Side-chain substitutions in an antibody Fv against PYRAB11210

A tryptophan on a surface loop marks the site studied here on UPF0127 protein PYRAB11210 from Pyrococcus abyssi, a site it shares with several phenylalanines. The binder was an antibody Fv, and each trial altered the working design, meaning the best variant up to that point. All structures were computed, and every effect on binding was a model's judgment of the predicted interface rather than a measurement.

Target sequence: MGVIINESKSVKWEGKVEIADNFIKRAFGFMLRNPGHALIFILPFETRFNATIHGFFMLKSIDVIFLDSEKTVVDVTTLRPWRIYVPKKAAKYVIEGPVGLRKVLKVEVGDKVEWIT

Starting Fv sequences: VH: QVQLVQSGAEVKKPGASVKVSCKASGYTFTGYIINWVRQAPRQGLEWMGMINPLYGATRYAQKFKDRVTMTRDTSTSTVYMELSSLRSEDTAVYYCARNANPNPLGGFAYWGQGTLVTVSS VL: DIVMTQTPLSLSVTPGQPASISCRSSESLLDSNGFSFLYWYLHKPGQPPQLLIYLVSNLYSGVPDRFSGSGSGTDFTLKISRVEAEDVGVYYCMQFSEGQYTFGGGTKVEIK

Structure prediction before any mutation:
Amino acid sequence: MGVIINESKSVKWEGKVEIADNFIKRAFGFMLRNPGHALIFILPFETRFNATIHGFFMLKSIDVIFLDSEKTVVDVTTLRPWRIYVPKKAAKYVIEGPVGLRKVLKVEVGDKVEWIT
Amino acid sequence: QVQLVQSGAEVKKPGASVKVSCKASGYTFTGYIINWVRQAPRQGLEWMGMINPLYGATRYAQKFKDRVTMTRDTSTSTVYMELSSLRSEDTAVYYCARNANPNPLGGFAYWGQGTLVTVSS
Amino acid sequence: DIVMTQTPLSLSVTPGQPASISCRSSESLLDSNGFSFLYWYLHKPGQPPQLLIYLVSNLYSGVPDRFSGSGSGTDFTLKISRVEAEDVGVYYCMQFSEGQYTFGGGTKVEIK
């Protein structure tokens, strides 16, 4: 269905890739949903505030990859339910997915990431 | 303009229940969490819980979890807080409050006017 | 559960003089990125509470710049550089952790 590619390390993750393309999807992400696929947010402004994520009402932990406007990784975390996480740097894109996503992609700060839906 | 308008004052007897409503307007109702906060006479503010209006999911303060129920009606953009097994200590002003943003960083920026609930025998 | 303790319980201030309010948590509020989810509210009689400060030190929109917040870990402070008559009321800190919000006990500020 789709793929996420760490171009810096020539590895990929294959699965459904969804773009969060409306206000509700952006507001709630994986709230009350099992994170069985990747969800990508394209943020209107590249700031730490707009890229802040939260686990309110989430069922399971998720892996999160933060990217600047050039799709370079600026932060990576695993978000637990009921936590709030402010990324270390401003981000334009946020990739959320099942725990294990960051390990498969071998993501580190500075890597370049692309995706195909 | 964001508005939260609450139901009117209530007088109840010990052991009864009360259901306070909070009608929202001026924004996308299902996109923001609503919190409930109370203040008893001569006491501080006390968080009771919150509701996600999109799914009706709730999270309650431990003190109230066995007696409070929060619900919503998306067709009327209204949230409800019901407190059961009332006692005199539940006499308070009850507020609904919306987070500043869909993300919870900004605190409770918009408040209803408050609803006085009096519990007396 | 986290307990939030405010001091003093009340404060009588000459108009134009500074005021300082302390809030202490029973556990560190510091997250892995150095943030604390700590907020300040003013509750005036007959009005709903109003948000003053979010995330320790950020002024909410429309709040005068005579208000400032600081602190880290377990100790947080709200300062009013010059108290005015409109600043009278009860000030509350609030924290968020693990799906729970907790208010401090409040600090009453009066003009003398």
């Amino acid at each position: 269905m789709g793929v996420i590619i760490n171009e810096s390390k020539s590895v990929k993750w294959e699965g459904k890739v969804e773009i969060a393309d409306n206000f509700i999807k952006r507001a709630f992400g994986f709230m009350l949903r099992n994170p069985g696929h990747a969800l990508i947010f394209i943020l209107p402004f590249e700031t730490r505030f707009n890229a802040t994520i939260h686990g309110f009402f989430m069922l399971k932990s998720i892996d999160v990859i933060f990217l600047d406007s050039e799709k370079t990784v600026v932060d990576v975390t695993t978000l637990r339910p009921w936590r709030i996480y402010v990324p270390k740097k401003a981000a334009k894109y946020v990739i959320e997915g099942p725990v294990g996503l960051r390990k498969v992609l071998k993501v580190e700060v500075g890597d370049k990431v692309e995706w195909i839906t | 303009q964001v508005q939260l308008v609450q139901s009117g004052a209530e007088v109840k007897k010990p052991g009864a229940s009360v259901k306070v409503s909070c009608k929202a307007s001026g924004y996308t109702f299902t996109g923001y969490i609503i919190n409930w906060v109370r203040q008893a006479p001569r006491q501080g503010l006390e968080w009771m819980g919150m509701i996600n209006p999109l799914y009706g999911a709730t999270r309650y303060a431990q003190k109230f979890k066995d007696r409070v129920t929060m619900t919503r009606d998306t067709s009327t953009s209204t949230v409800y807080m019901e407190l059961s097994s009332l006692r005199s200590e539940d006499t308070a002003v009850y507020y609904c409050a919306r987070n500043a943003n869909p993300n919870p960083l900004g605190g409770f920026a918009y408040w209803g006017q408050g609803t006085l609930v009096t519990v007396s025998s | 559960d986290i307990v939030m303790t405010q001091t003093p319980l009340s404060l009588s201030v000459t108009p134009g003089q500074p005021a300082s309010i302390s809030c202490r948590s029973s556990e560190s509020l510091l997250d892995s990125n150095g943030f604390s989810f700590l907020y300040w509210y003013l509750h005036k009689p007959g009005q709903p509470p109003q948000l003053l400060i979010y995330l320790v030190s950020n002024l909410y929109s429309g709040v005068p710049d005579r208000f400032s917040g600081s602190g880290s870990g377990t100790d947080f402070t709200l300062k009013i550089s010059r108290v005015e008559a409109e600043d009278v009321g009860v000030y509350y800190c609030m924290q968020f952790s693990e799906g729970q919000y907790t208010f401090g006990g409040g600090t009453k500020v009066e003009i003398k």

Binder residues carry H: for the heavy chain or L: for the light chain, and target residues have no prefix. Numbering is sequential along each chain.

Trial 1 made the substitution H:Ile33Phe in CDR-H1, where the isoleucine rested against Phe56 and Phe57. By the model, the variant was more likely to bind, and it became the working design. The phenylalanine kept both partners and also reached Phe28, Met31 and His54, which suggests that its broad ring filled an aromatic patch that isoleucine had only partly covered.

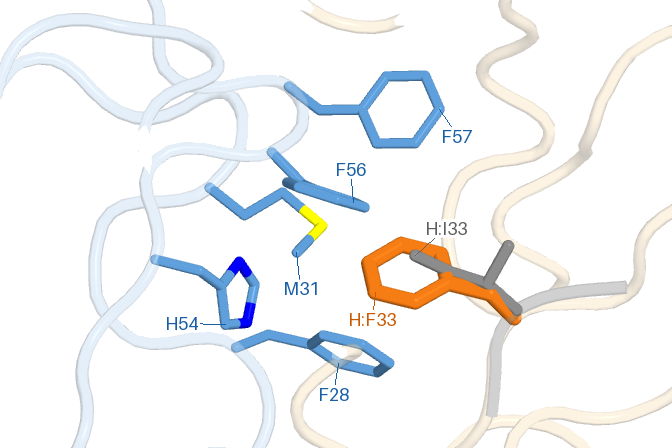
H:Ile33Phe, with the old side chain in gray, the new one in orange, and target residues Phe28, Met31, His54, Phe56 and Phe57 in blue. The close-ups each come from a single predicted structure, whose polar contacts are dashed; the description keeps to bonds found in a majority of the models.

Trial 2 tested H:Gly106Phe in CDR-H3, at a glycine with no consistent target contact. The substitution was expected to help and was carried forward. The new ring met Phe49, and H:Asn103 gained a hydrogen bond to the Thr52 backbone. These gains apparently outweighed the loss of contacts from H:Pro104 to Ile84 and from L:Asn33 to Val86 and Lys88.

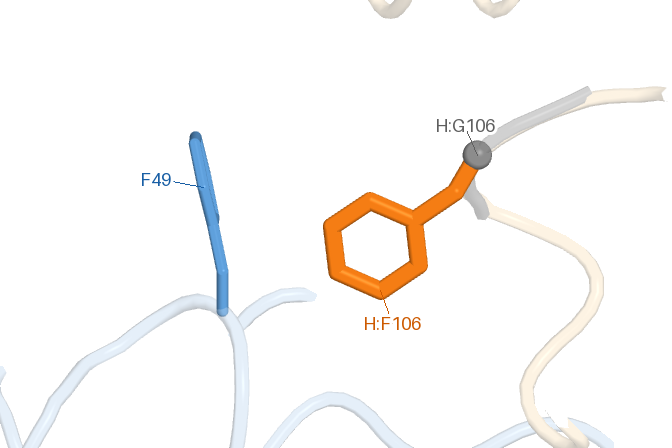
H:Gly106Phe beside target Phe49.

In trial 3, H:Arg59Phe replaced a CDR-H2 arginine that lay against Phe57 and Trp82. The model rated binding less likely, so the arginine stayed. Phenylalanine touched the same residues, while H:Phe33 lost Phe28. Arginine's flexible, positively charged side chain may have suited the faces of these aromatic rings better than another rigid ring did.

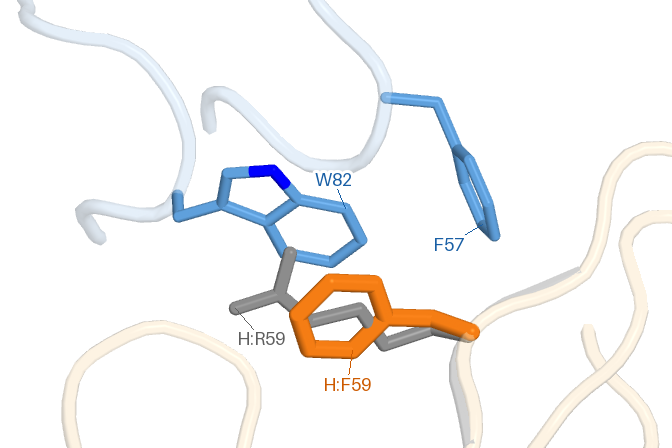
H:Arg59Phe with target Phe57 and Trp82.

Trial 4 introduced H:Thr58Tyr next door, where the threonine only grazed Phe57. Predicted binding was about the same, and the working design stood. Tyrosine also scarcely reached Phe57, so this position probably offered a side chain little access to the target.

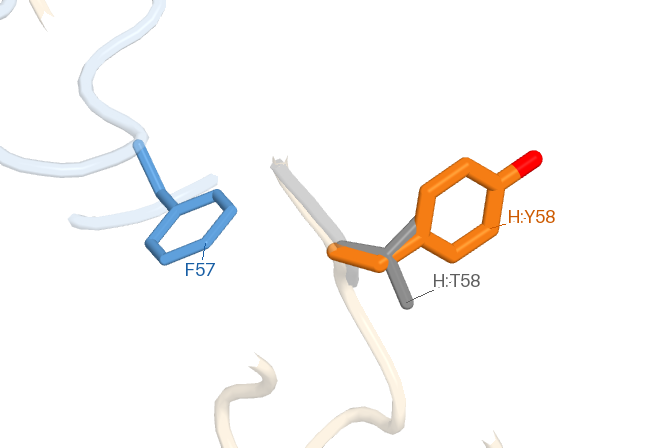
H:Thr58Tyr near target Phe57.

Trial 5 tried H:Ala57Met, also in CDR-H2, at an alanine touching Phe57. It was expected neither to help nor to hurt and was not kept. Methionine added Leu32 and L:Asn33 gained hydrogen bonds, but H:Met50 lost Trp82 and H:Phe106 lost Phe49. The gains and losses may have cancelled.

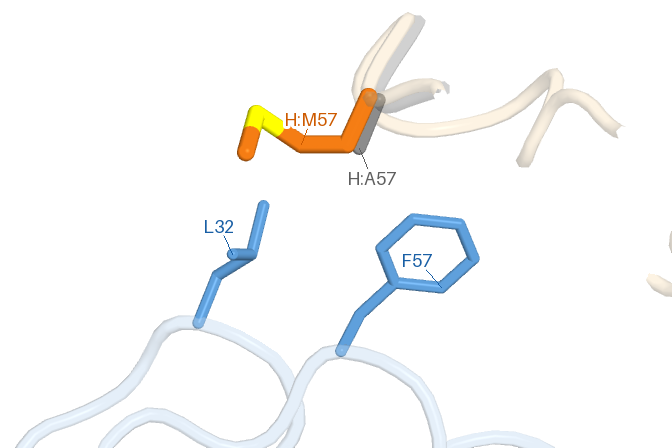
H:Ala57Met with target Leu32 and Phe57.

Trial 6 moved to CDR-L3 with L:Glu98Asp, shortening a side chain that formed a salt bridge with Arg83. By the model, the variant was about as likely to bind, and glutamate was retained. Aspartate made the same bridge, suggesting that either length could bring the negative charge close enough.

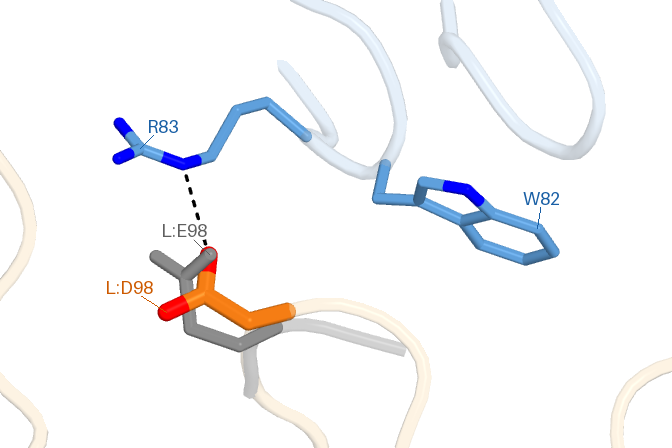
L:Glu98Asp with target Trp82 and Arg83.

Trial 7 made H:Phe33Val, replacing the CDR-H1 ring that touched Phe28, Met31, His54, Phe56 and Phe57. This was expected to hurt and was set aside. Valine merely brushed Phe57, and H:Phe106 also lost Phe49. Although hydrophobic, valine was probably too short to span the patch.

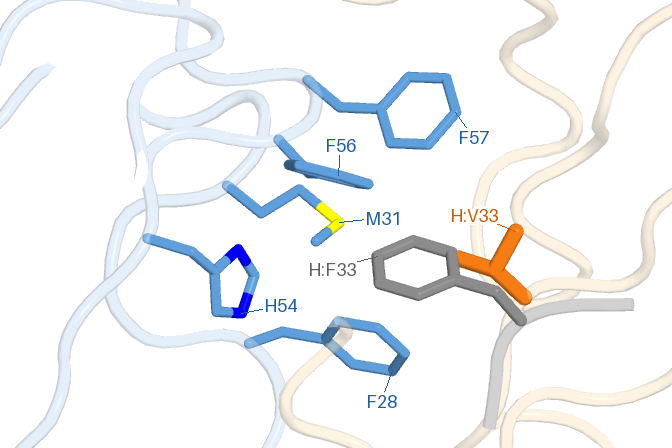
H:Phe33Val with target Phe28, Met31, His54, Phe56 and Phe57.

In trial 8, H:Pro104Met changed a CDR-H3 proline seated against His54 and Phe56. The variant was less likely to bind, by the model, so proline remained. Methionine kept both partners and the loop gained hydrogen bonds, but H:Met50 and H:Asn52 lost Phe57, and H:Phe33 lost Phe28. Proline restricts the backbone and may have held the loop in a shape that suited the wider interface.

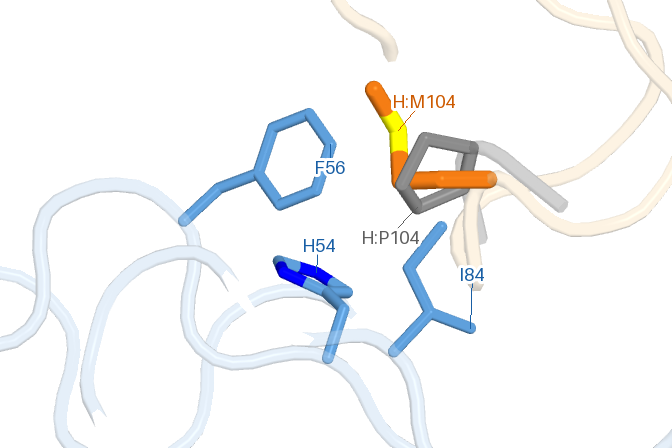
H:Pro104Met with target His54, Phe56 and Ile84.

Trial 9 tested H:Phe33Ile, putting the starting residue in place of the ring that touched Phe28, Met31, His54, Phe56 and Phe57, now with H:Phe106 present. The model judged binding less likely, and phenylalanine stayed. Isoleucine reached only Phe57. Together with trials 1 and 7, this suggested that the patch called for more reach and flat surface than either branched side chain supplied.

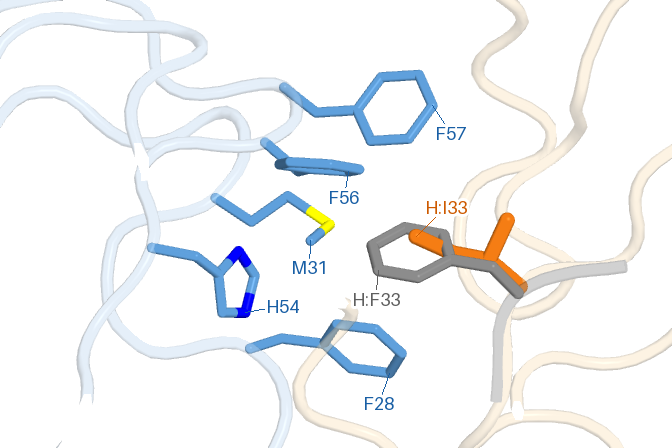
H:Phe33Ile with target Phe28, Met31, His54, Phe56 and Phe57.

Trial 10 placed L:Gly99Met in CDR-L3, where glycine made only glancing contact with Trp82. The substitution was expected to hurt and was dropped. Methionine did settle against Trp82, but the neighboring L:Glu98 lost its salt bridge to Arg83, and L:Phe96 lost Ile84. Added bulk or reduced backbone freedom may have shifted the loop, costing more than the new contact was worth.

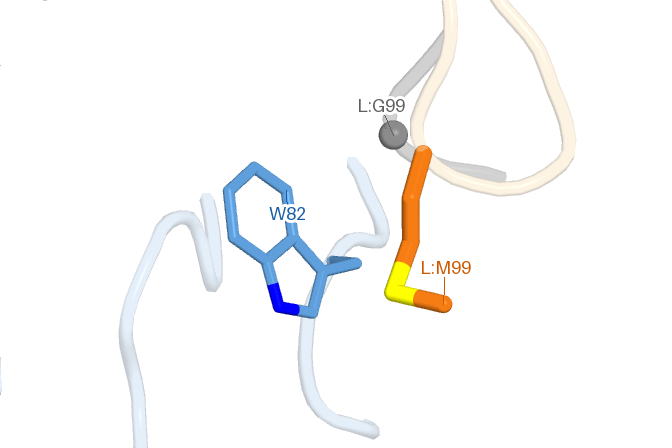
L:Gly99Met beside target Trp82.

Trial 11 combined H:Tyr55Leu + L:Phe96Ile. The CDR-H2 tyrosine had touched Met31 and Leu32, and the CDR-L3 phenylalanine had touched Phe56 and Ile84. By the model, the pair made binding more likely, and both entered the working design. The smaller side chains kept those partners, while H:Asn103 gained His54, L:Asn33 formed hydrogen bonds to Tyr85 and the Val86 backbone, and H:Phe33 lost Phe28. Less bulk may have let the surfaces fit more closely, but neither substitution was tested alone, so neither could take the credit.

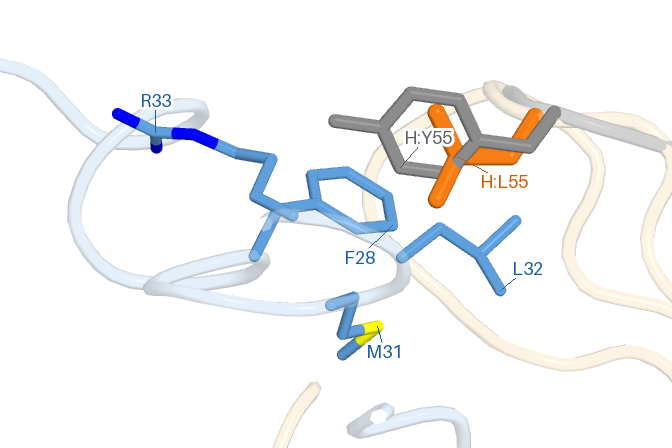
H:Tyr55Leu with target Phe28, Met31, Leu32 and Arg33.

Trial 12 made L:Leu55Val in CDR-L2, where leucine leaned on Phe49. The change was expected to help and was adopted. Valine still touched Phe49, and elsewhere L:Ile96 lost Ile84, so the contacts did not explain the improvement.

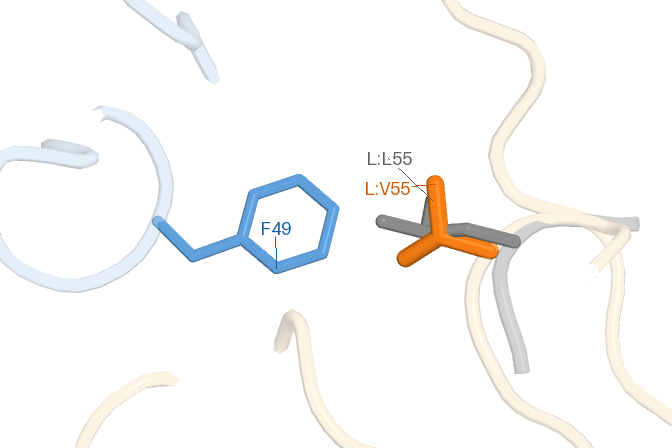
L:Leu55Val beside target Phe49.

Trial 13 tested L:Tyr54Phe, removing the hydroxyl from an adjacent framework residue that also met Phe49. The model saw little difference, and tyrosine was kept. The ring still contacted Phe49, although L:Val55 lost that partner and H:Asn103 lost His54. The hydroxyl seemed to contribute little overall.

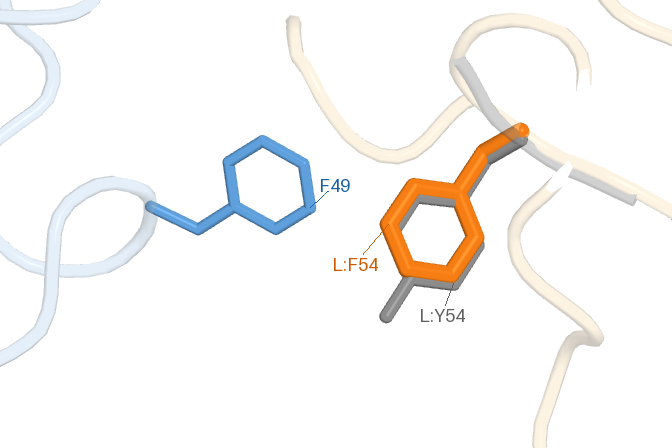
L:Tyr54Phe beside target Phe49.

Trial 14 introduced H:Thr58Gln at the CDR-H2 threonine that skimmed Phe57. The expected effect was neutral, leaving the working design unchanged. Glutamine stayed as marginal as tyrosine had been, and although nearby contacts shifted, the result again suggested a position at the edge of the interface.

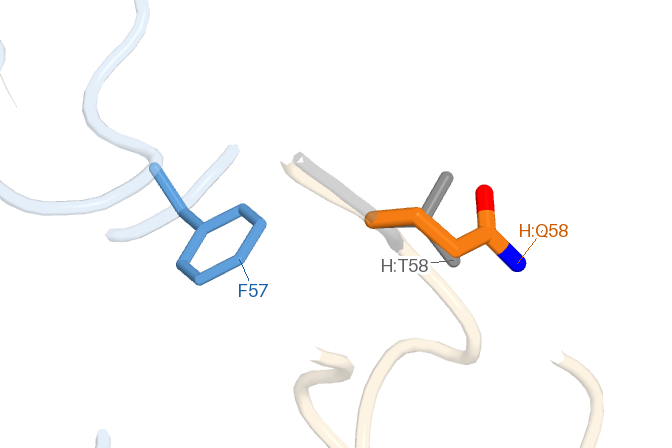
H:Thr58Gln near target Phe57.

The best design overall came from trial 12 and carried H:Ile33Phe + H:Tyr55Leu + H:Gly106Phe + L:Leu55Val + L:Phe96Ile. By the model, it was far more likely to bind than the starting Fv, and its interface was predicted with confidence.

Final Fv sequences: VH: QVQLVQSGAEVKKPGASVKVSCKASGYTFTGYFINWVRQAPRQGLEWMGMINPLLGATRYAQKFKDRVTMTRDTSTSTVYMELSSLRSEDTAVYYCARNANPNPLFGFAYWGQGTLVTVSS VL: DIVMTQTPLSLSVTPGQPASISCRSSESLLDSNGFSFLYWYLHKPGQPPQLLIYVVSNLYSGVPDRFSGSGSGTDFTLKISRVEAEDVGVYYCMQISEGQYTFGGGTKVEIK

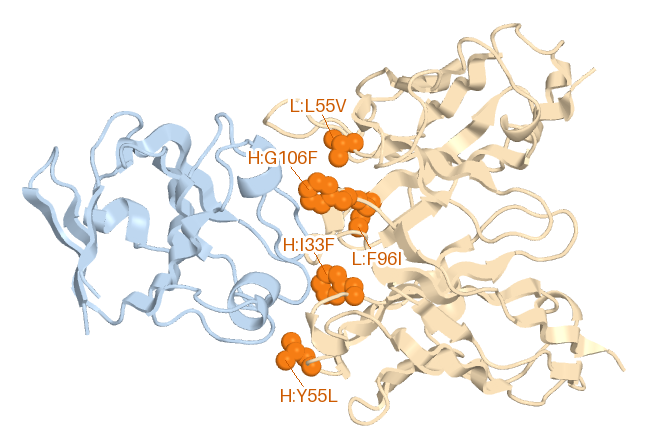
The whole final complex, with the target in pale blue, the binder in pale orange, and side chains that differ from the start as orange spheres.

Against this target, the predictions favored a largely hydrophobic surface with carefully placed rings. The best-supported choice was phenylalanine at H:33, spanning Met31, His54, Phe56 and Phe57. Phe49 was best served by phenylalanine at H:106, with valine at L:55 and either tyrosine or phenylalanine at L:54. Leucine at H:55 against Met31 and Leu32, and isoleucine at L:96 against Phe56, were favored as a pair.

The predictions also favored keeping arginine at H:59 beside Phe57 and Trp82, proline at H:104 against His54 and Phe56, and glycine at L:99, next to an acidic L:98 paired with Arg83. Enlarging H:57 or H:58 brought no expected benefit. The changes to avoid, by the model, were a smaller branched residue at H:33, phenylalanine at H:59, and methionine in place of the loop proline at H:104 or the glycine at L:99.